Student: What is the target?

Tutor: A DUF5615 domain-containing protein from unclassified Chloroflexota, possibly just one domain. The site lies among helix, strand and loop near its C-terminus.

Student: The target sequence is MRLLVDEALASDELMARLRTAGHHVETTEKGVLDAAVWRYAQETELTVLTGNAGDFMAEAQRTPDHHGLLVVYGERDPVKRMRAADIAGAVEHVREVCGEVLRGARLALNEWRHPPDA

The starting binder, a 77-residue minibinder, is QKKSDEEADKKIIRAYNYALRHFLSAASKEDDIETAESFLQLIKRQAKATGEEDNPFVKGIIDFMENAIKAYKELLQ

Backbone model:
Amino acid sequence: MRLLVDEALASDELMARLRTAGHHVETTEKGVLDAAVWRYAQETELTVLTGNAGDFMAEAQRTPDHHGLLVVYGERDPVKRMRAADIAGAVEHVREVCGEVLRGARLALNEWRHPPDA
Amino acid sequence: QKKSDEEADKKIIRAYNYALRHFLSAASKEDDIETAESFLQLIKRQAKATGEEDNPFVKGIIDFMENAIKAYKELLQ
Repeated sequence: MRLLVDEALASDELMARLRTAGHHVETTEKGVLDAAVWRYAQETELTVLTGNAGDFMAEAQRTPDHHGLLVVYGERDPVKRMRAADIAGAVEHVREVCGEVLRGARLALNEWRHPPDA
Repeated sequence: QKKSDEEADKKIIRAYNYALRHFLSAASKEDDIETAESFLQLIKRQAKATGEEDNPFVKGIIDFMENAIKAYKELLQ
């Protein structure tokens, strides 16, 4: 996939795992407005990967044909908390099911962490 | 070859069970009908691109999602 990872989420481990899986991965710059980040993502066909859904929700609603919004929600339970490996694995599950281009999709990666119950 | 067919079937079933789980989560939230519709269109495009659109399980999942969206829109009237 072609990913734009929010600076707050972009750990060295996450970026390395995504690149090893063969994704094109960029990060946001500190201090850039959410509207500018969103515009850049649409102009360059990047899927936004963020820990802050609220930052991009209004932008996604105004852009029905956007290139995808992947959200990692925070979890109070440490067992449910998504670490770099879990996020990268969830991205792989999304790719397997939805393909490389996520036109118009807003997905919570927390739902893609574990396979469905058999 | 039979093993390969079984593994391909298992992969399809797993993939579309993920899709169904995501769809049900999105459809259960009152602000997410448009997200569920966009997701259905994404899944239909992917099924066509991978040649899976005629698979009976895939058809069943897509038909379910289409009917659920239709019913949900009628309730919102």

How should I read the results?

Tutor: All structures and effects on binding come from prediction, not experiment. Each variant is compared with the parent, the best design so far.

Student: The binder's Tyr18, in helix 1, hydrogen-bonds to the target's His93 and packs against Val97, Trp112 and His114 through Pro116. How does alanine there look?

Tutor: Poor; predicted binding deteriorates, with no reliable pose. A methyl group probably preserves too little of that packing and hydrogen bonding.

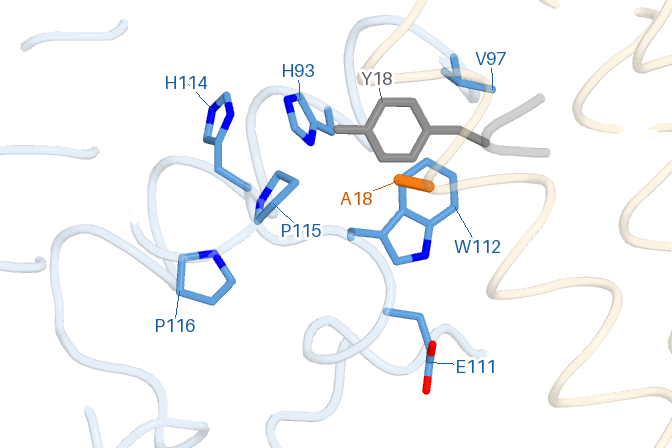
Alanine (orange) in place of Tyr18 (gray), with target residues including His93 and Trp112 in blue. Each close-up shows one of several predicted models, with close polar atoms joined by dashes; a bond that most other predictions lack is treated as absent in the text.

Student: The binder's Arg14 also hydrogen-bonds to His93. Would you keep or drop a glutamate variant?

Tutor: Either way; predicted binding hardly shifts, so the parent stays. Glu14 only grazes the target's His114, suggesting arginine's bond is dispensable.

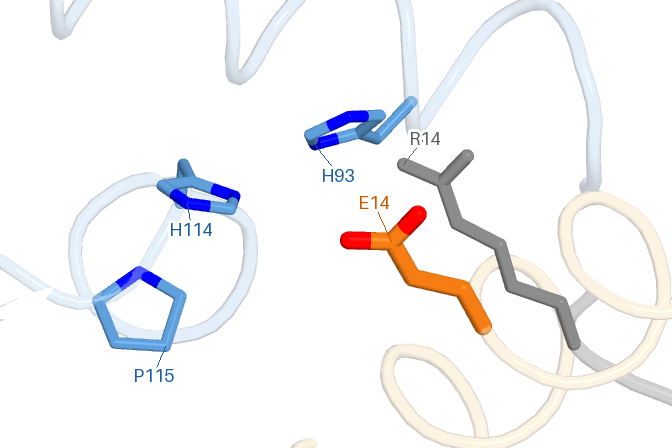
Glutamate in place of Arg14, with target His93, His114 and Pro115.

Student: Now tyrosine replaces Arg14, lysine replaces Asn17, which touches the target's Pro116, and tryptophan replaces Phe39, which packs from helix 2 against Cys98, Leu107 and Trp112. How does that compare?

Tutor: It is predicted to bind far worse, without a dependable pose. Tryptophan may crowd that hydrophobic patch, but no substitution is isolated.

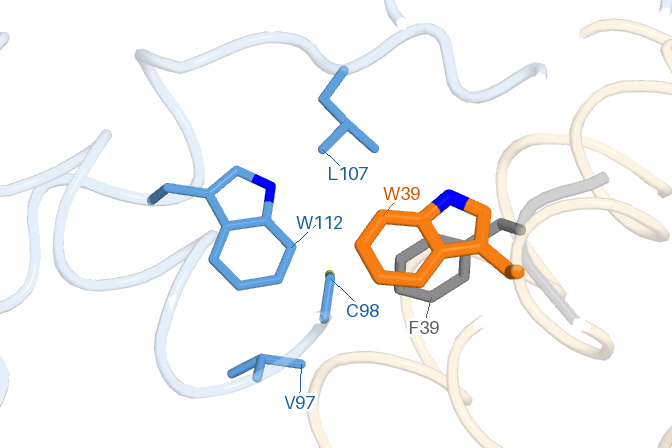
Tryptophan in place of Phe39, with target Cys98, Leu107 and Trp112.

Student: The binder's His22 rests against Leu107 and Trp112, and its Asp32 forms a salt bridge with Arg106. Is the target bound less tightly with leucine at 22 and tyrosine at 32?

Tutor: Yes, the prediction is weaker and the pose uncertain. Losing the charge pair or histidine's polar ring could be responsible.

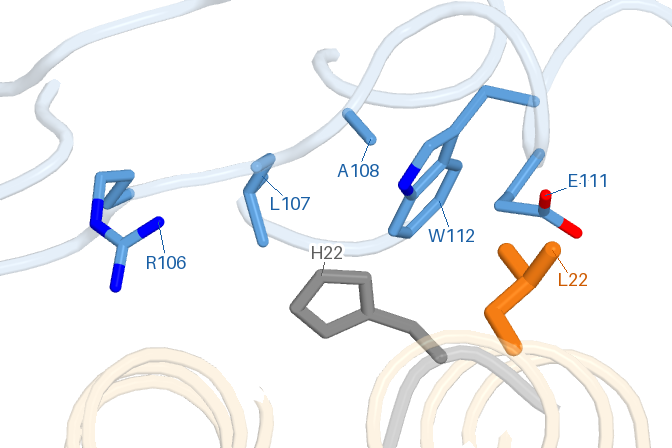
Leucine in place of His22, with target Leu107, Glu111 and Trp112.

Student: How does serine look in place of Tyr18, with its extensive packing and bond to His93?

Tutor: Unremarkable, with predicted binding about unchanged, and the parent stays. Serine loses the packing but still hydrogen-bonds to the target's His93, which may explain why it fares better than alanine.

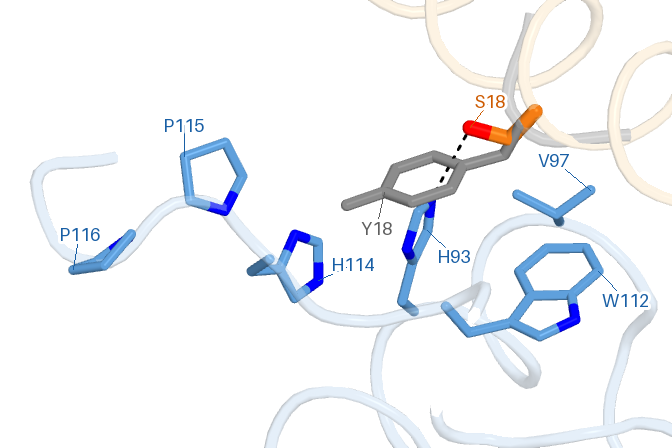
Serine in place of Tyr18, with target His93, Val97 and Trp112.

Student: Would you keep aspartate in place of Tyr18, plus lysine in place of Arg21, which hydrogen-bonds to the target's backbone at Glu111 and His114?

Tutor: Drop it; modelled binding suffers and no clear pose emerges. Partly burying a charge may be costly, or lysine may fail to reproduce arginine's bonds.

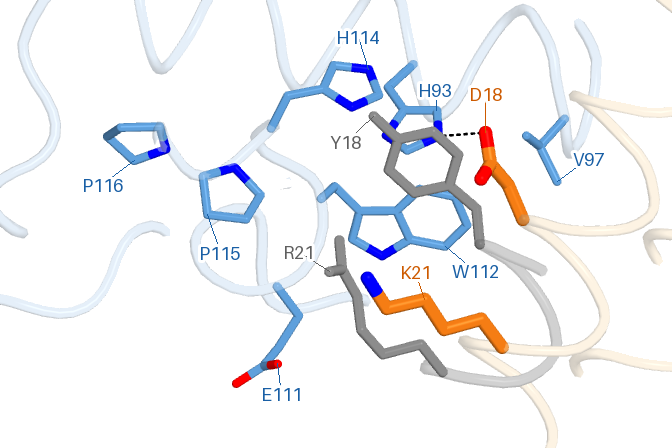
Aspartate and lysine in place of Tyr18 and Arg21, with target His93, Glu111 and His114.

Student: The binder's Ile43 just brushes Val97 and Cys98. How does phenylalanine compare?

Tutor: It is expected to bind worse than the parent, with no trustworthy pose. Perhaps the ring doesn't fit between binder and target.

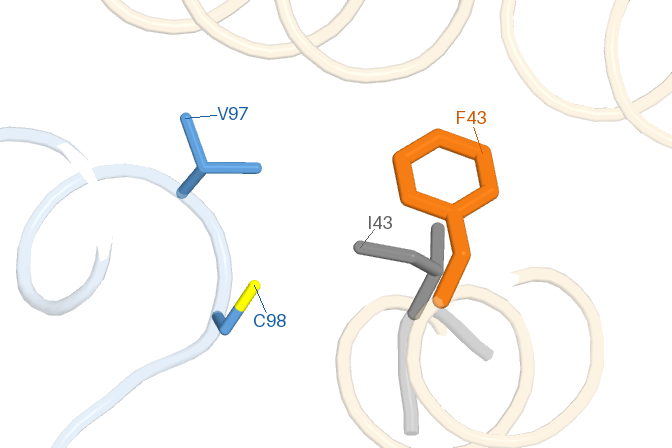
Phenylalanine in place of Ile43, with target Val97 and Cys98.

Student: Does leucine in place of Arg45, which grazes the target's Arg103, loosen binding?

Tutor: Yes, in the prediction, and the pose becomes unreliable. So faint a contact doesn't explain the loss.

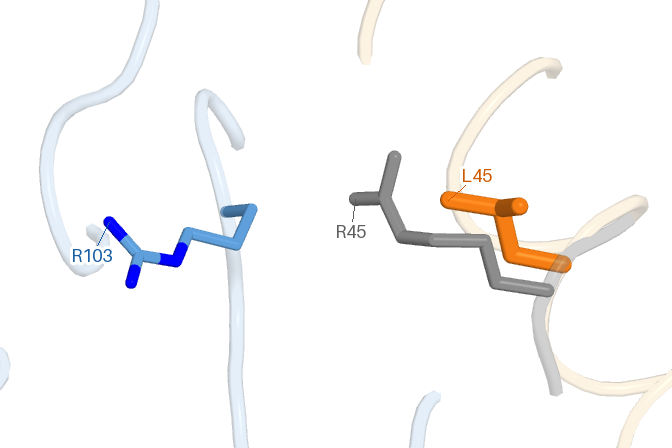
Leucine in place of Arg45, with target Arg103.

Student: The binder's Ala19 skims Val97 and Trp112, Leu42 packs against Cys98 and Leu102, and Gln46 against Cys98. How do glycine, phenylalanine and isoleucine look there, respectively?

Tutor: Very poor; predicted binding falls sharply, leaving no credible pose. Glycine may destabilize helix 1, or the other two may disrupt packing around Cys98.

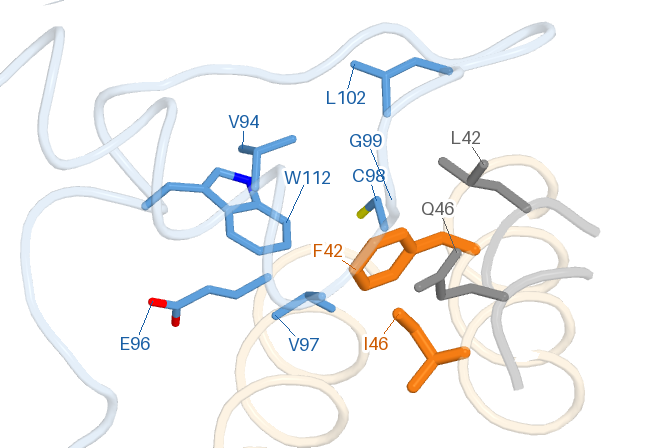
Phenylalanine and isoleucine in place of Leu42 and Gln46, overlaid on the parent's pose, with target Cys98 and Leu102.

Student: Would you keep isoleucine in place of Ala15, which hardly reaches the target's Val97?

Tutor: Keep it; predicted binding improves, making this the parent. Ile15 packs against Glu96 and Val97, plausibly filling space alanine left empty. The binder's Tyr18 also trades its hydrogen bond to His93 for one to the backbone of His114.

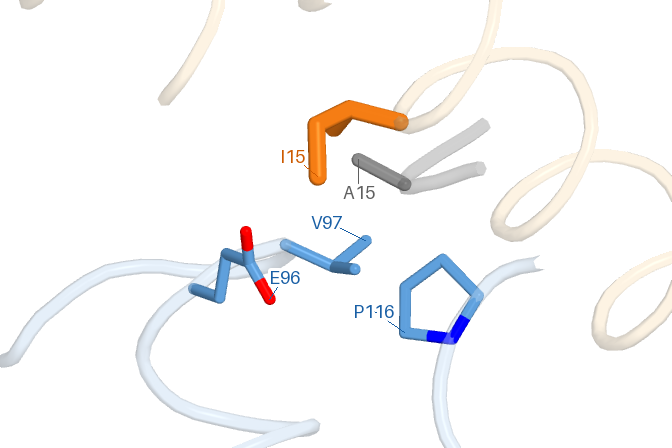
Isoleucine in place of Ala15, with target Glu96, Val97 and Pro116.

Student: The binder's His22 now lies against Glu111 and Trp112. How does glutamine compare?

Tutor: It is predicted to bind comparably, so the parent stays. Gln22 keeps the Trp112 contact and hydrogen-bonds to the backbone of Glu111, apparently an even exchange.

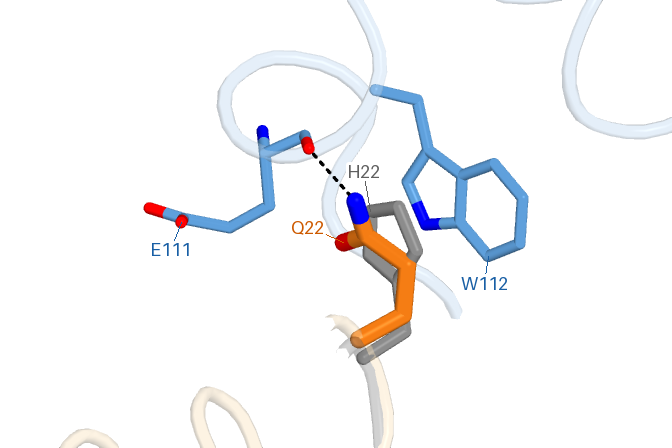
Glutamine in place of His22, with target Glu111 and Trp112.

Student: Is binding less tight with glutamine in place of both His22 and Thr35, which hydrogen-bonds to the target's Arg106?

Tutor: No, it is predicted to be tighter, and both carry forward. Gln35 packs against Arg106 and bonds to its backbone, while Gln22 bonds to Trp112 and the backbone of Glu111. Since Gln22 alone was neutral, the longer reach of Gln35 probably matters, perhaps with its help.

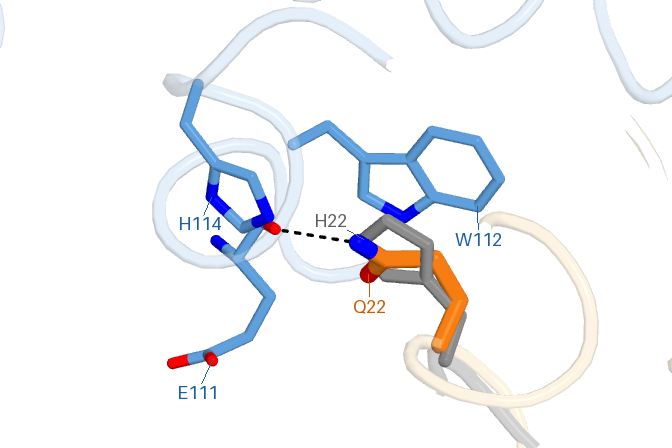
Glutamine in place of His22, with target Glu111, Trp112 and His114.

Student: The binder's Ser4 has no steady target contact, Ser25 grazes Glu111, and Ser38 hydrogen-bonds to the backbone of Gly104. How do glycine, lysine and isoleucine look, respectively?

Tutor: Promising; modelled binding improves, and all three enter the parent. Lys25 forms a salt bridge and a backbone hydrogen bond with Glu111, Ile38 covers Gly104 and Ala105, and Gly4 stays clear of the target. Charge pairing and nonpolar packing could both help, though neither is isolated.

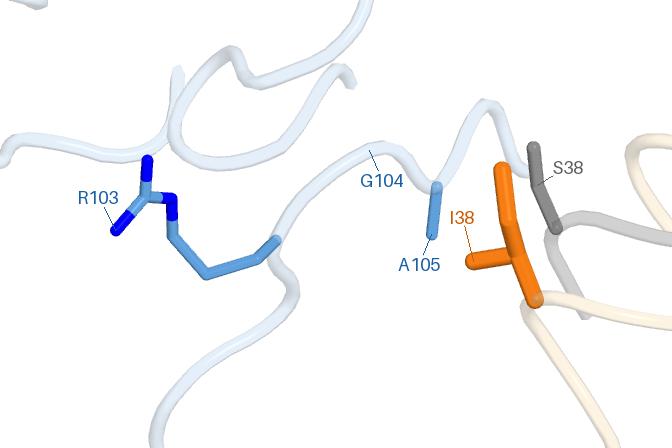
Isoleucine in place of Ser38, with target Arg103, Gly104 and Ala105.

Student: The binder's Lys11 brushes Glu96, Arg14 now packs against Pro116 and Asp117, and Arg45 skims Val101. Would you keep glutamate at 11, leucine at 14 and tyrosine at 45?

Tutor: Either way; predicted binding is similar, so the parent stays. Leu14 still touches Asp117, while the others make no steady contact. These positions seem peripheral.

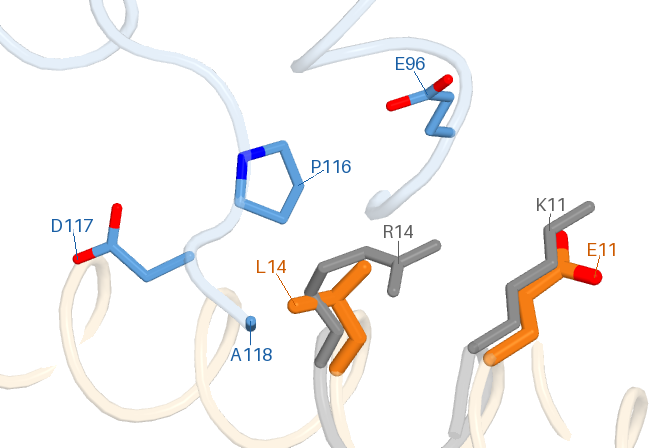
Leucine and glutamate in place of Arg14 and Lys11, with target Glu96, Pro116 and Asp117.

Student: The binder's Ala19 grazes Val97, and Ile43 now packs against it. How does aspartate at 19 with threonine at 43 compare?

Tutor: It is predicted to bind far worse, with no convincing pose. Both put polar groups beside the target's hydrophobic Val97, where shedding water is probably costly.

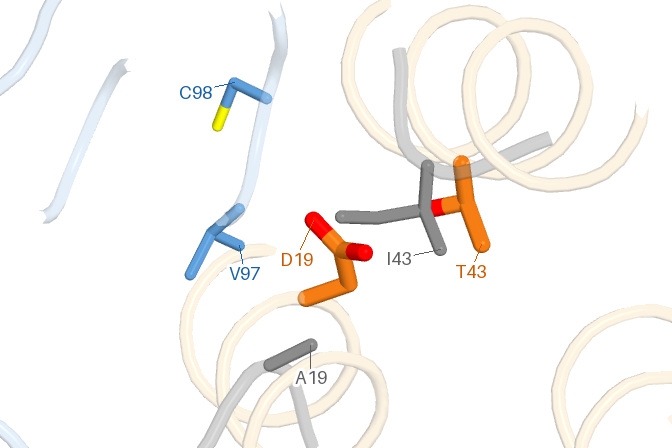
Aspartate and threonine in place of Ala19 and Ile43, with target Val97 and Cys98.

Student: Tyr72, in the binder's helix 3, makes no lasting target contact. Does lysine there weaken binding?

Tutor: No, predicted binding is about equal, presumably because lysine also lies away from the interface. The parent stays.

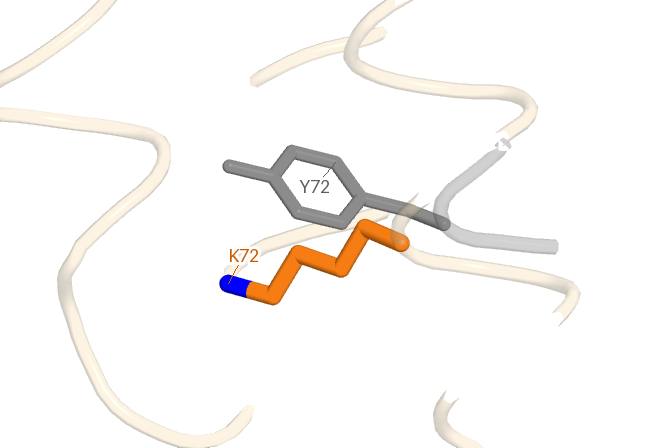
Lysine in place of Tyr72, with no target residue close enough to draw.

Student: How does glutamine look in place of Arg45, which skims the target's Val101, with asparagine in place of Gln46, which packs against Val97 and Cys98?

Tutor: Unremarkable; predicted binding holds level, and the parent stays. Gln45 still skims Val101, and Asn46 adds hydrogen bonds to the backbone of Glu96 and Val97. Packing lost by the binder's Ile15 and Lys25 may offset them.

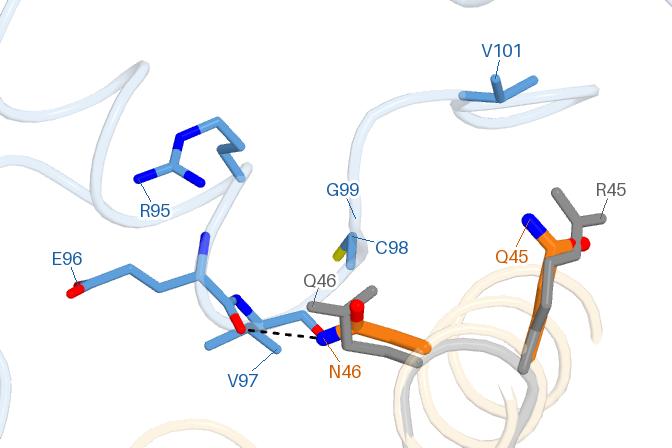
Asparagine and glutamine in place of Gln46 and Arg45, with target Glu96, Val97 and Val101.

Student: Which design is best overall?

Tutor: The one carrying Gly4, Ile15, Gln22, Lys25, Gln35 and Ile38. It is predicted to bind far better than the start, with a confidently modelled interface: QKKGDEEADKKIIRIYNYALRQFLKAASKEDDIEQAEIFLQLIKRQAKATGEEDNPFVKGIIDFMENAIKAYKELLQ

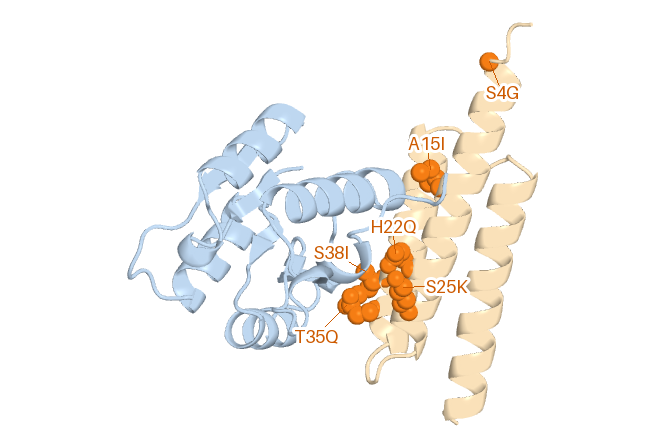
The final complex, target pale blue and binder pale orange, with side chains that differ from the start as orange spheres.

Student: So what does this target want?

Tutor: The predictions favor hydrophobic packing bordered by polar contacts. The binder's Phe39, Leu42 and Ile43, with Gln46 alongside, cover the target's Val97, Cys98, Leu102 and Trp112. Branched nonpolar side chains suit position 15, beside Glu96, and apparently 38, over Gly104 and Ala105. Tyr18 both packs and hydrogen-bonds, though serine was tolerated in the starting design. At the border, the favored design has glutamines at 22 and 35 bonding to target backbone, and Lys25 pairing with Glu111.

The predictions disfavor alanine at 18, phenylalanine at 43 and leucine at 45. Less certainly, since these came in combinations, they argue against larger rings at 39 and 42, glycine at 19, aspartate at 18 or 19, and threonine at 43.